# Editing a nanobody against a Synergistaceae endonuclease

The target is an endonuclease from a Synergistaceae bacterium.

Target sequence: MLVGIDPGREKFGWAFVKKDGSLLLSGVTPLPEFNEWLDAIGSGETSGFENWVFEGKDDELFLPPVEKILLGEGTGMKKVADILRIKNMPFDAVSETYSTLRARKLYWALHPPRGLGRLVPLSFRVPPRPIDDLAAWRLVLDFLGLFGED

Starting nanobody, numbered sequentially along the chain: EVQLVESGGGLVRAGGSLRLSCAASLRTSSYGIRAMGWFRQDPGKEREFVAAIRWRSGRTSYPDSVKGRFTISKDNARNAVYLQMNNLKPEDTAVYYCAVILAFAFEGDDLAYWGQGTQVTVSS

All structures and effects on binding here are computed by a model, not measured.

## The CDR3 tip and the CDR2 edge

Problem: The binder's Phe104, in CDR3, nestles among the target's Leu38, Ile41, Gly42, Val66 and Met89. Can F104M fill the same space?

Solution: The edit is predicted to be very harmful. The model cannot place this variant reliably. A flexible methionine probably fills this hydrophobic patch less well than a broad, rigid ring.

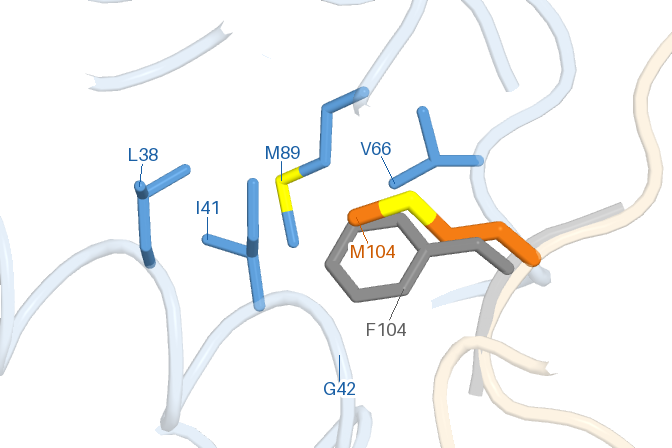
F104M beside target Leu38, Ile41, Gly42, Val66 and Met89, with the old side chain gray, the new one orange and target residues blue. In every panel, a dashed line is a polar contact in that particular model; some don't hold up in repeat predictions, and the text doesn't count them.

Problem: In CDR2, Arg56 lies against the target's Ala40 and Ser43. What does R56F do?

Solution: R56F is predicted to be helpful, and this variant becomes the working design. Phe56 rests on the target's Ser43 and Glu45. The arginine formed no salt bridge, so a flat ring may cover this surface better at little cost.

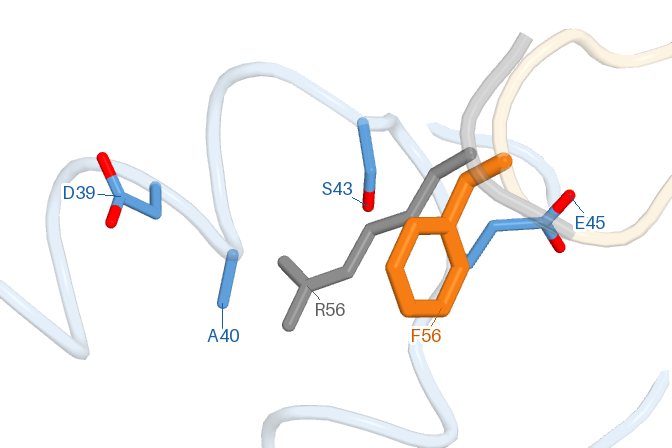
R56F with target Asp39, Ala40, Ser43 and Glu45.

## Along CDR3

Problem: The binder's Leu102 only grazes the target's Pro65. How does L102G fare?

Solution: It is predicted to be severely damaging. Gly102 is just as peripheral, but contacts shift elsewhere, and the binder's Tyr31 loses the target's Asn88 and Met89. Leucine may support the loop's shape.

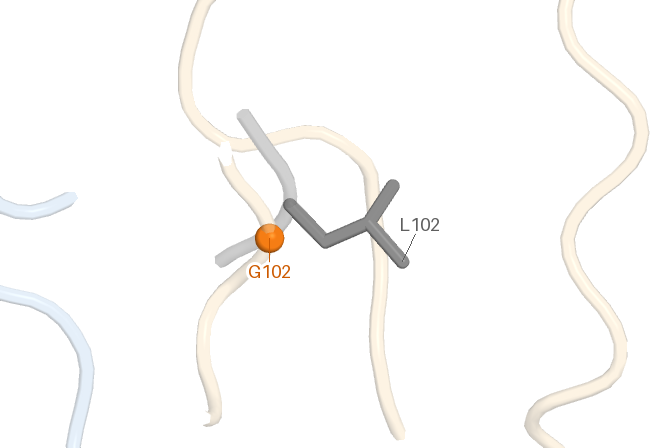
L102G, with no target residue near enough to draw.

Problem: Next door, Ala103 touches Gly42 in a target helix. What follows from A103G?

Solution: The change is predicted to be harmless but brings no gain, so alanine stays. Gly103 gives up the Gly42 contact and makes a backbone hydrogen bond to the target's Val66. The methyl group appears dispensable.

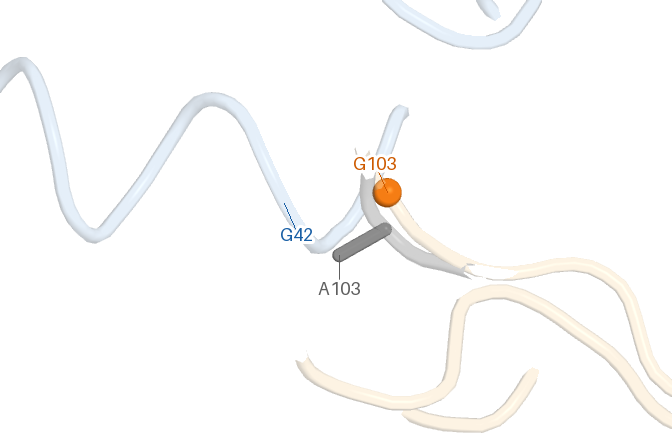
A103G beside target Gly42.

Problem: The backbone of the binder's Ala105 hydrogen-bonds to that of the target's Val66. Does A105S suit this spot?

Solution: The model predicts a very harmful effect and finds no dependable binding arrangement. Serine could make the same backbone bond, so its hydroxyl may be crowded or buried without a partner.

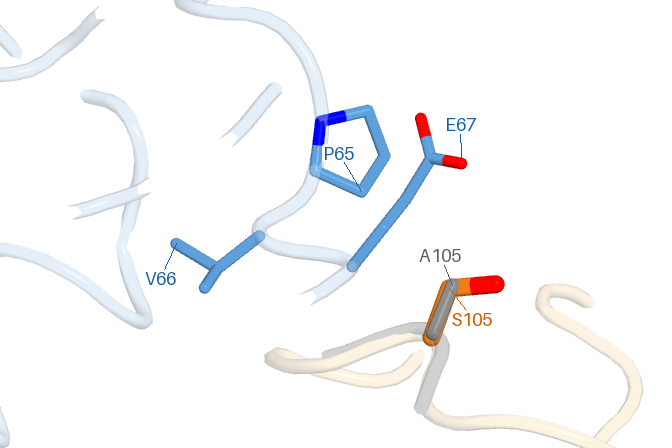
A105S with target Pro65, Val66 and Glu67.

Problem: What about A103W, which puts a large ring where the binder's alanine meets the target's Gly42?

Solution: This edit is predicted to be highly damaging, and the variant's placement is uncertain. Since glycine and alanine both fit, there is probably too little room against the helix for tryptophan.

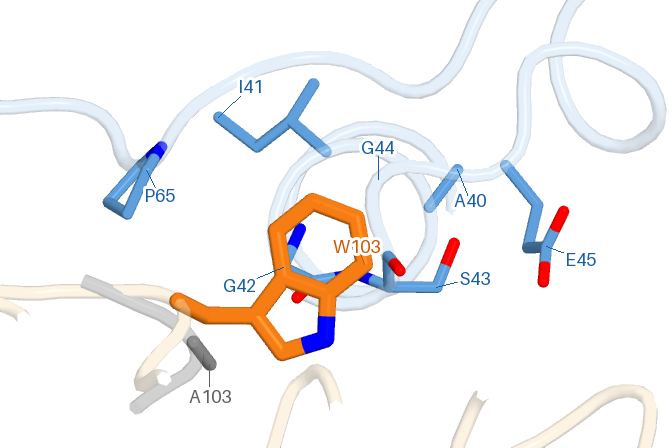
A103W laid onto the earlier design's pose, with target Ala40 through Glu45 and Pro65.

## Around the target's Phe62 and Ile69

Problem: In CDR1, Ala35 sits against the target's Phe62. What happens with A35G?

Solution: A plainly harmful effect is predicted. Gly35 has no consistent contact with the target, suggesting that the Phe62 ring needs some nonpolar surface to lean on.

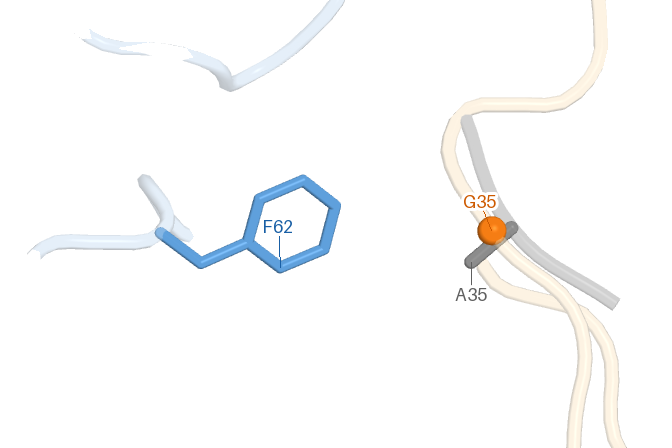
A35G beside target Phe62.

Problem: The binder's Phe106 contacts the target's Glu67, Ile69, Met89 and Pro90. How does F106Y, adding a hydroxyl, compare?

Solution: F106Y is predicted to be very damaging, leaving the model unsure where the nanobody sits. The hydroxyl may be too bulky or too polar for this mostly greasy site.

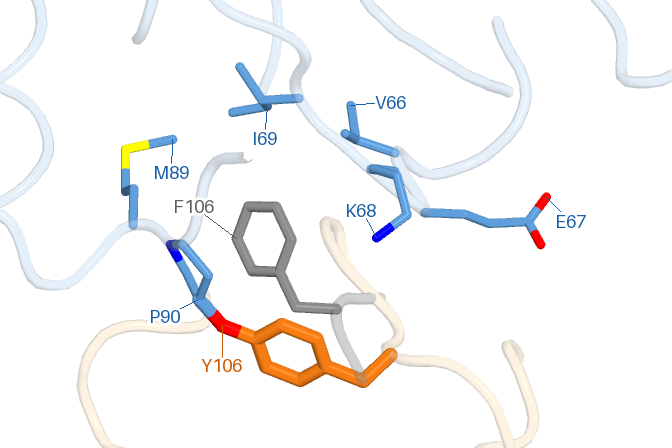
F106Y with target Val66 through Ile69, Met89 and Pro90.

Problem: Arg54 in CDR2 forms a salt bridge with the target's Glu45 and lies against both it and Phe62. Can R54T stand in?

Solution: The swap is predicted to be strongly harmful. No convincing complex emerges, probably because threonine has neither arginine's charge nor its reach.

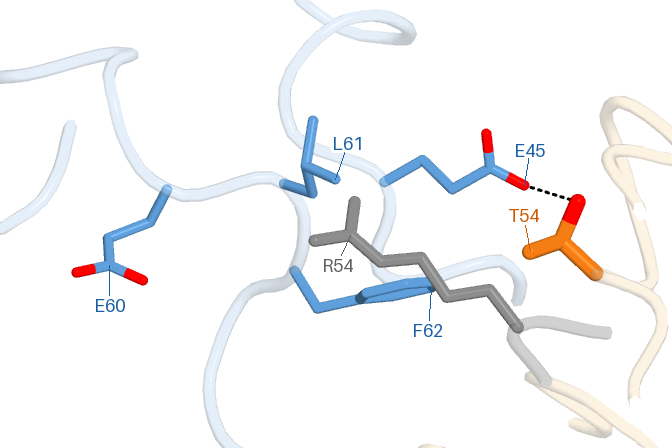
R54T with target Glu45, Glu60, Leu61 and Phe62.

Problem: What does A35V do to the binder alanine that meets the target's Phe62?

Solution: Valine is predicted to be tolerated, with no advantage, so the working design keeps Ala35. Val35 still touches Phe62, though the binder's Arg59 loses its salt bridge to the target's Glu60. Either small nonpolar side chain seems enough here.

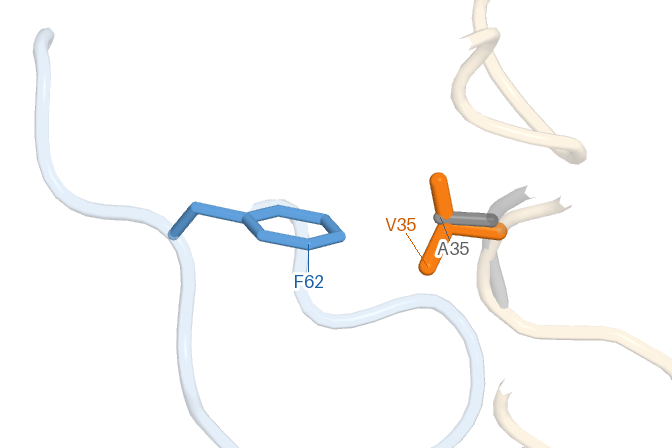
A35V beside target Phe62.

## Near the target's Pro65

Problem: Leu102 of the binder only brushes the target's Pro65. Can L102M take over its role?

Solution: The edit is predicted to be clearly harmful, though less so than glycine. Met102 also makes little contact, and the binder's Tyr31 again loses the target's Met89. Methionine may supply only part of leucine's support for the loop.

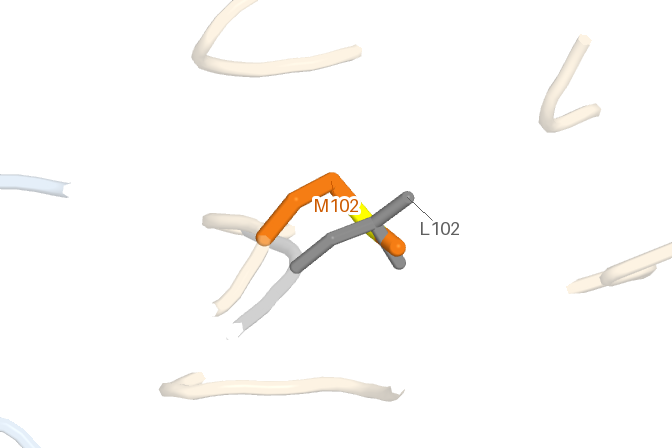
L102M, with no target residue within drawing range.

Problem: Arg34 in CDR1 hydrogen-bonds to the target backbone at Ile41 and Leu63, and touches Ser43, Phe62 and Pro65. What comes of R34S?

Solution: Serine is predicted to be severely damaging. The model settles on no reliable arrangement, likely because a short side chain cannot link the target's helix and loop.

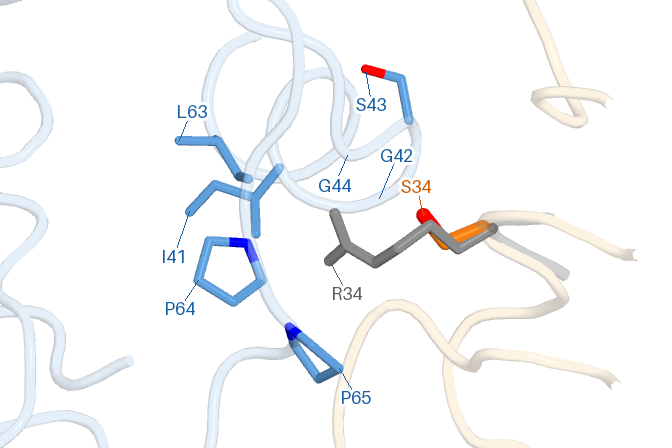
R34S with target Ile41 through Gly44 and Leu63 through Pro65.

Problem: Ala112, in CDR3, has no lasting contact with the target. Does A112V matter?

Solution: It is predicted to be advantageous, and joins R56F in the working design. Val112 makes no lasting contact either. The binder's Arg34 gains a hydrogen bond to the target's Pro64 backbone, but that also appeared with A35G and L102M, so the contacts do not explain the gain. Valine might steady CDR3.

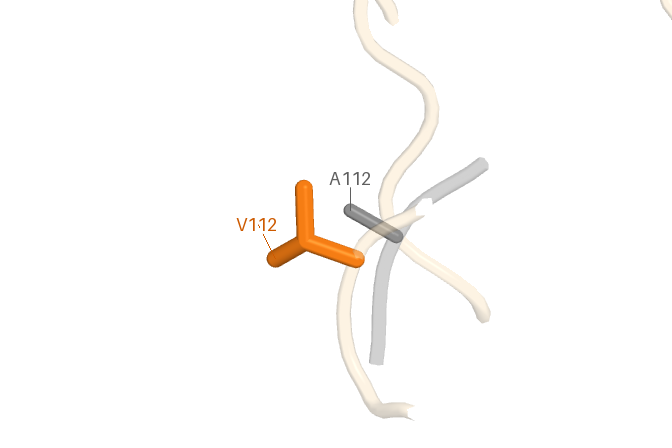
A112V, with no target residue close enough to show.

## The arginines and CDR2

Problem: The binder's Arg54 pairs with the target's Glu45 and touches Phe62. How does an aromatic edit, R54Y, perform?

Solution: A very harmful outcome is predicted, with no trustworthy placement. Tyrosine could in principle lie against Phe62, but it cannot replace the salt bridge.

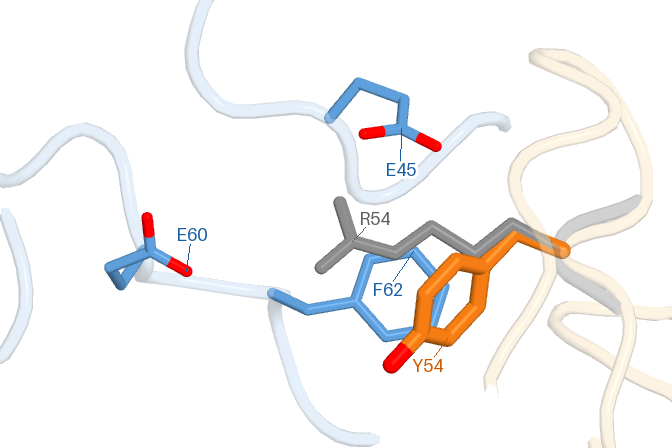
R54Y laid onto the earlier design's pose, with target Glu45, Glu60 and Phe62.

Problem: What if R54E reverses the binder's charge opposite the target's Glu45?

Solution: The reversal is predicted to be highly damaging, and the binding position is unresolved. Glutamate gives up the salt bridge and is probably repelled by the target's Glu45 and nearby Glu60.

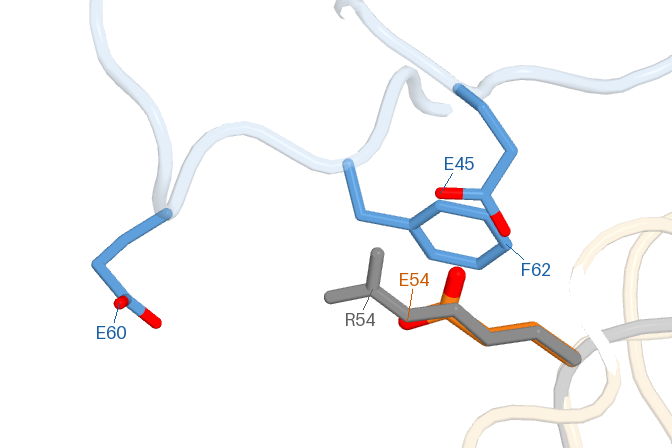
R54E laid onto the earlier design's pose, with target Glu45, Glu60 and Phe62.

Problem: The binder's Arg34 now hydrogen-bonds to the backbone of the target's Ile41, Leu63 and Pro64. Can R34T serve instead?

Solution: Threonine is predicted to be very harmful. As with serine, the model cannot seat the variant with any certainty. A short hydroxyl side chain presumably cannot reach several backbone oxygens at once.

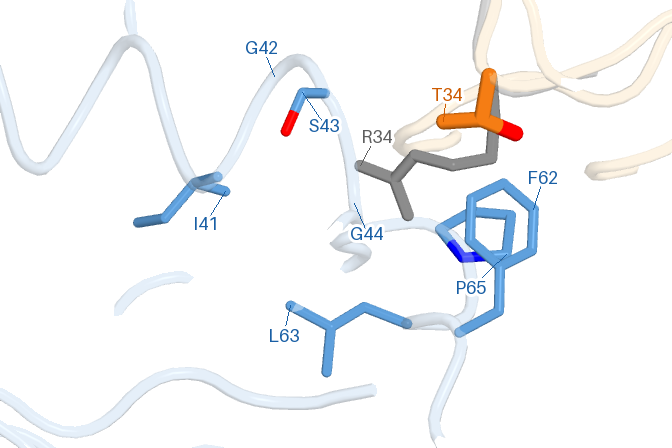
R34T laid onto the earlier design's pose, with target Ile41 through Gly44, Phe62, Leu63 and Pro65.

Problem: The binder's Phe56 rests on the target's Ser43. With Val112 in place, what does the reversion F56R do?

Solution: Going back is predicted to be strongly damaging. Arg56 still touches Ser43, but the binder's Arg34 and Ala103 lose hydrogen bonds to the target's Pro64 and Val66. The ring may help seat the wider interface, and Val112 does not make up for its loss.

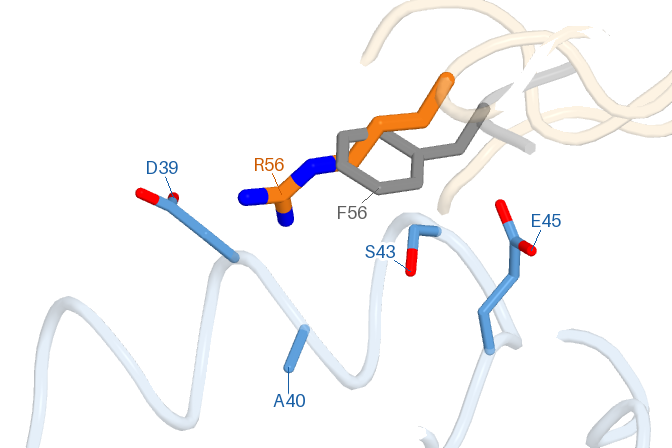
F56R with target Asp39, Ala40, Ser43 and Glu45.

Problem: R54M offers a long, uncharged side chain where the binder's arginine meets the target's Glu45 and Phe62. What is the effect?

Solution: It is predicted to be very harmful. Met54 keeps its Phe62 contact, but the salt bridge is gone, and the binder's Arg34 and Ala35 lose touch with Phe62. All four replacements at this position lack a positive charge, which suggests that the charge matters.

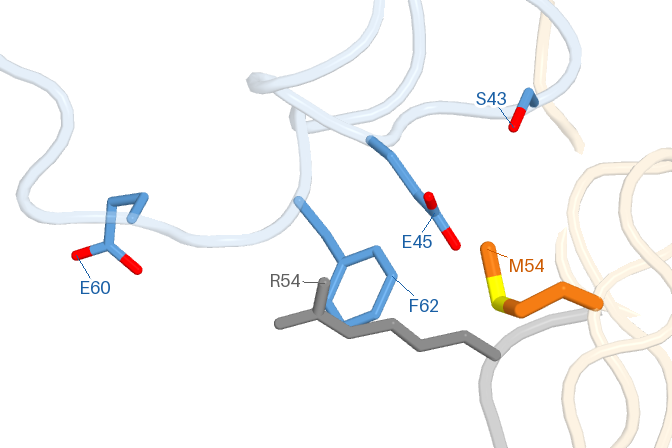
R54M with target Ser43, Glu45, Glu60 and Phe62.

## The whole interface

The best design is R56F+A112V. It is predicted to bind far better than the starting nanobody, and the model is moderately confident in its interface.

Final sequence: EVQLVESGGGLVRAGGSLRLSCAASLRTSSYGIRAMGWFRQDPGKEREFVAAIRWFSGRTSYPDSVKGRFTISKDNARNAVYLQMNNLKPEDTAVYYCAVILAFAFEGDDLVYWGQGTQVTVSS

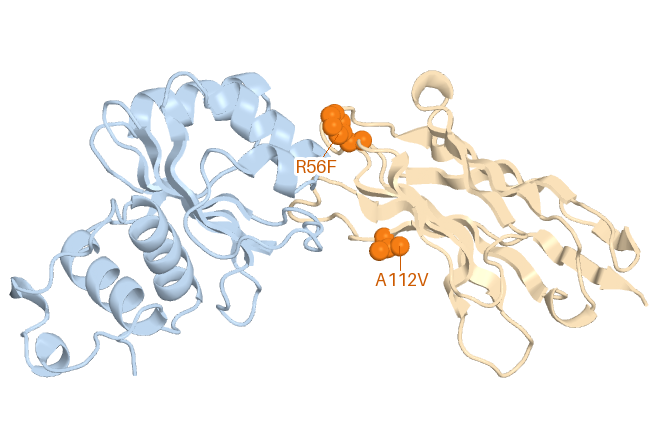
The final complex, with the target pale blue, the binder pale orange and the side chains that differ from the start as orange spheres.

The predictions favor a binder anchored by two arginines and two phenylalanines. Arg34 reaches the target backbone at Ile41, Leu63 and Pro64, while Arg54 pairs with the target's Glu45. Phe104 covers the target's Ile41, Gly42, Val66 and Met89, and Phe106 lies against its Glu67, Ile69 and Pro90.

Around these anchors, the model prefers phenylalanine at binder position 56, alanine or valine at 35, and alanine or glycine at 103. It favors keeping Ala105, whose backbone bonds to the target's Val66. Leu102 and Val112 are preferred despite making little or no contact.

The edits it disfavors are shortening or neutralizing the anchoring arginines, replacing the ring at 104 with methionine, adding a hydroxyl at 105 or 106, putting bulk at 103, and using glycine at 35 or 102.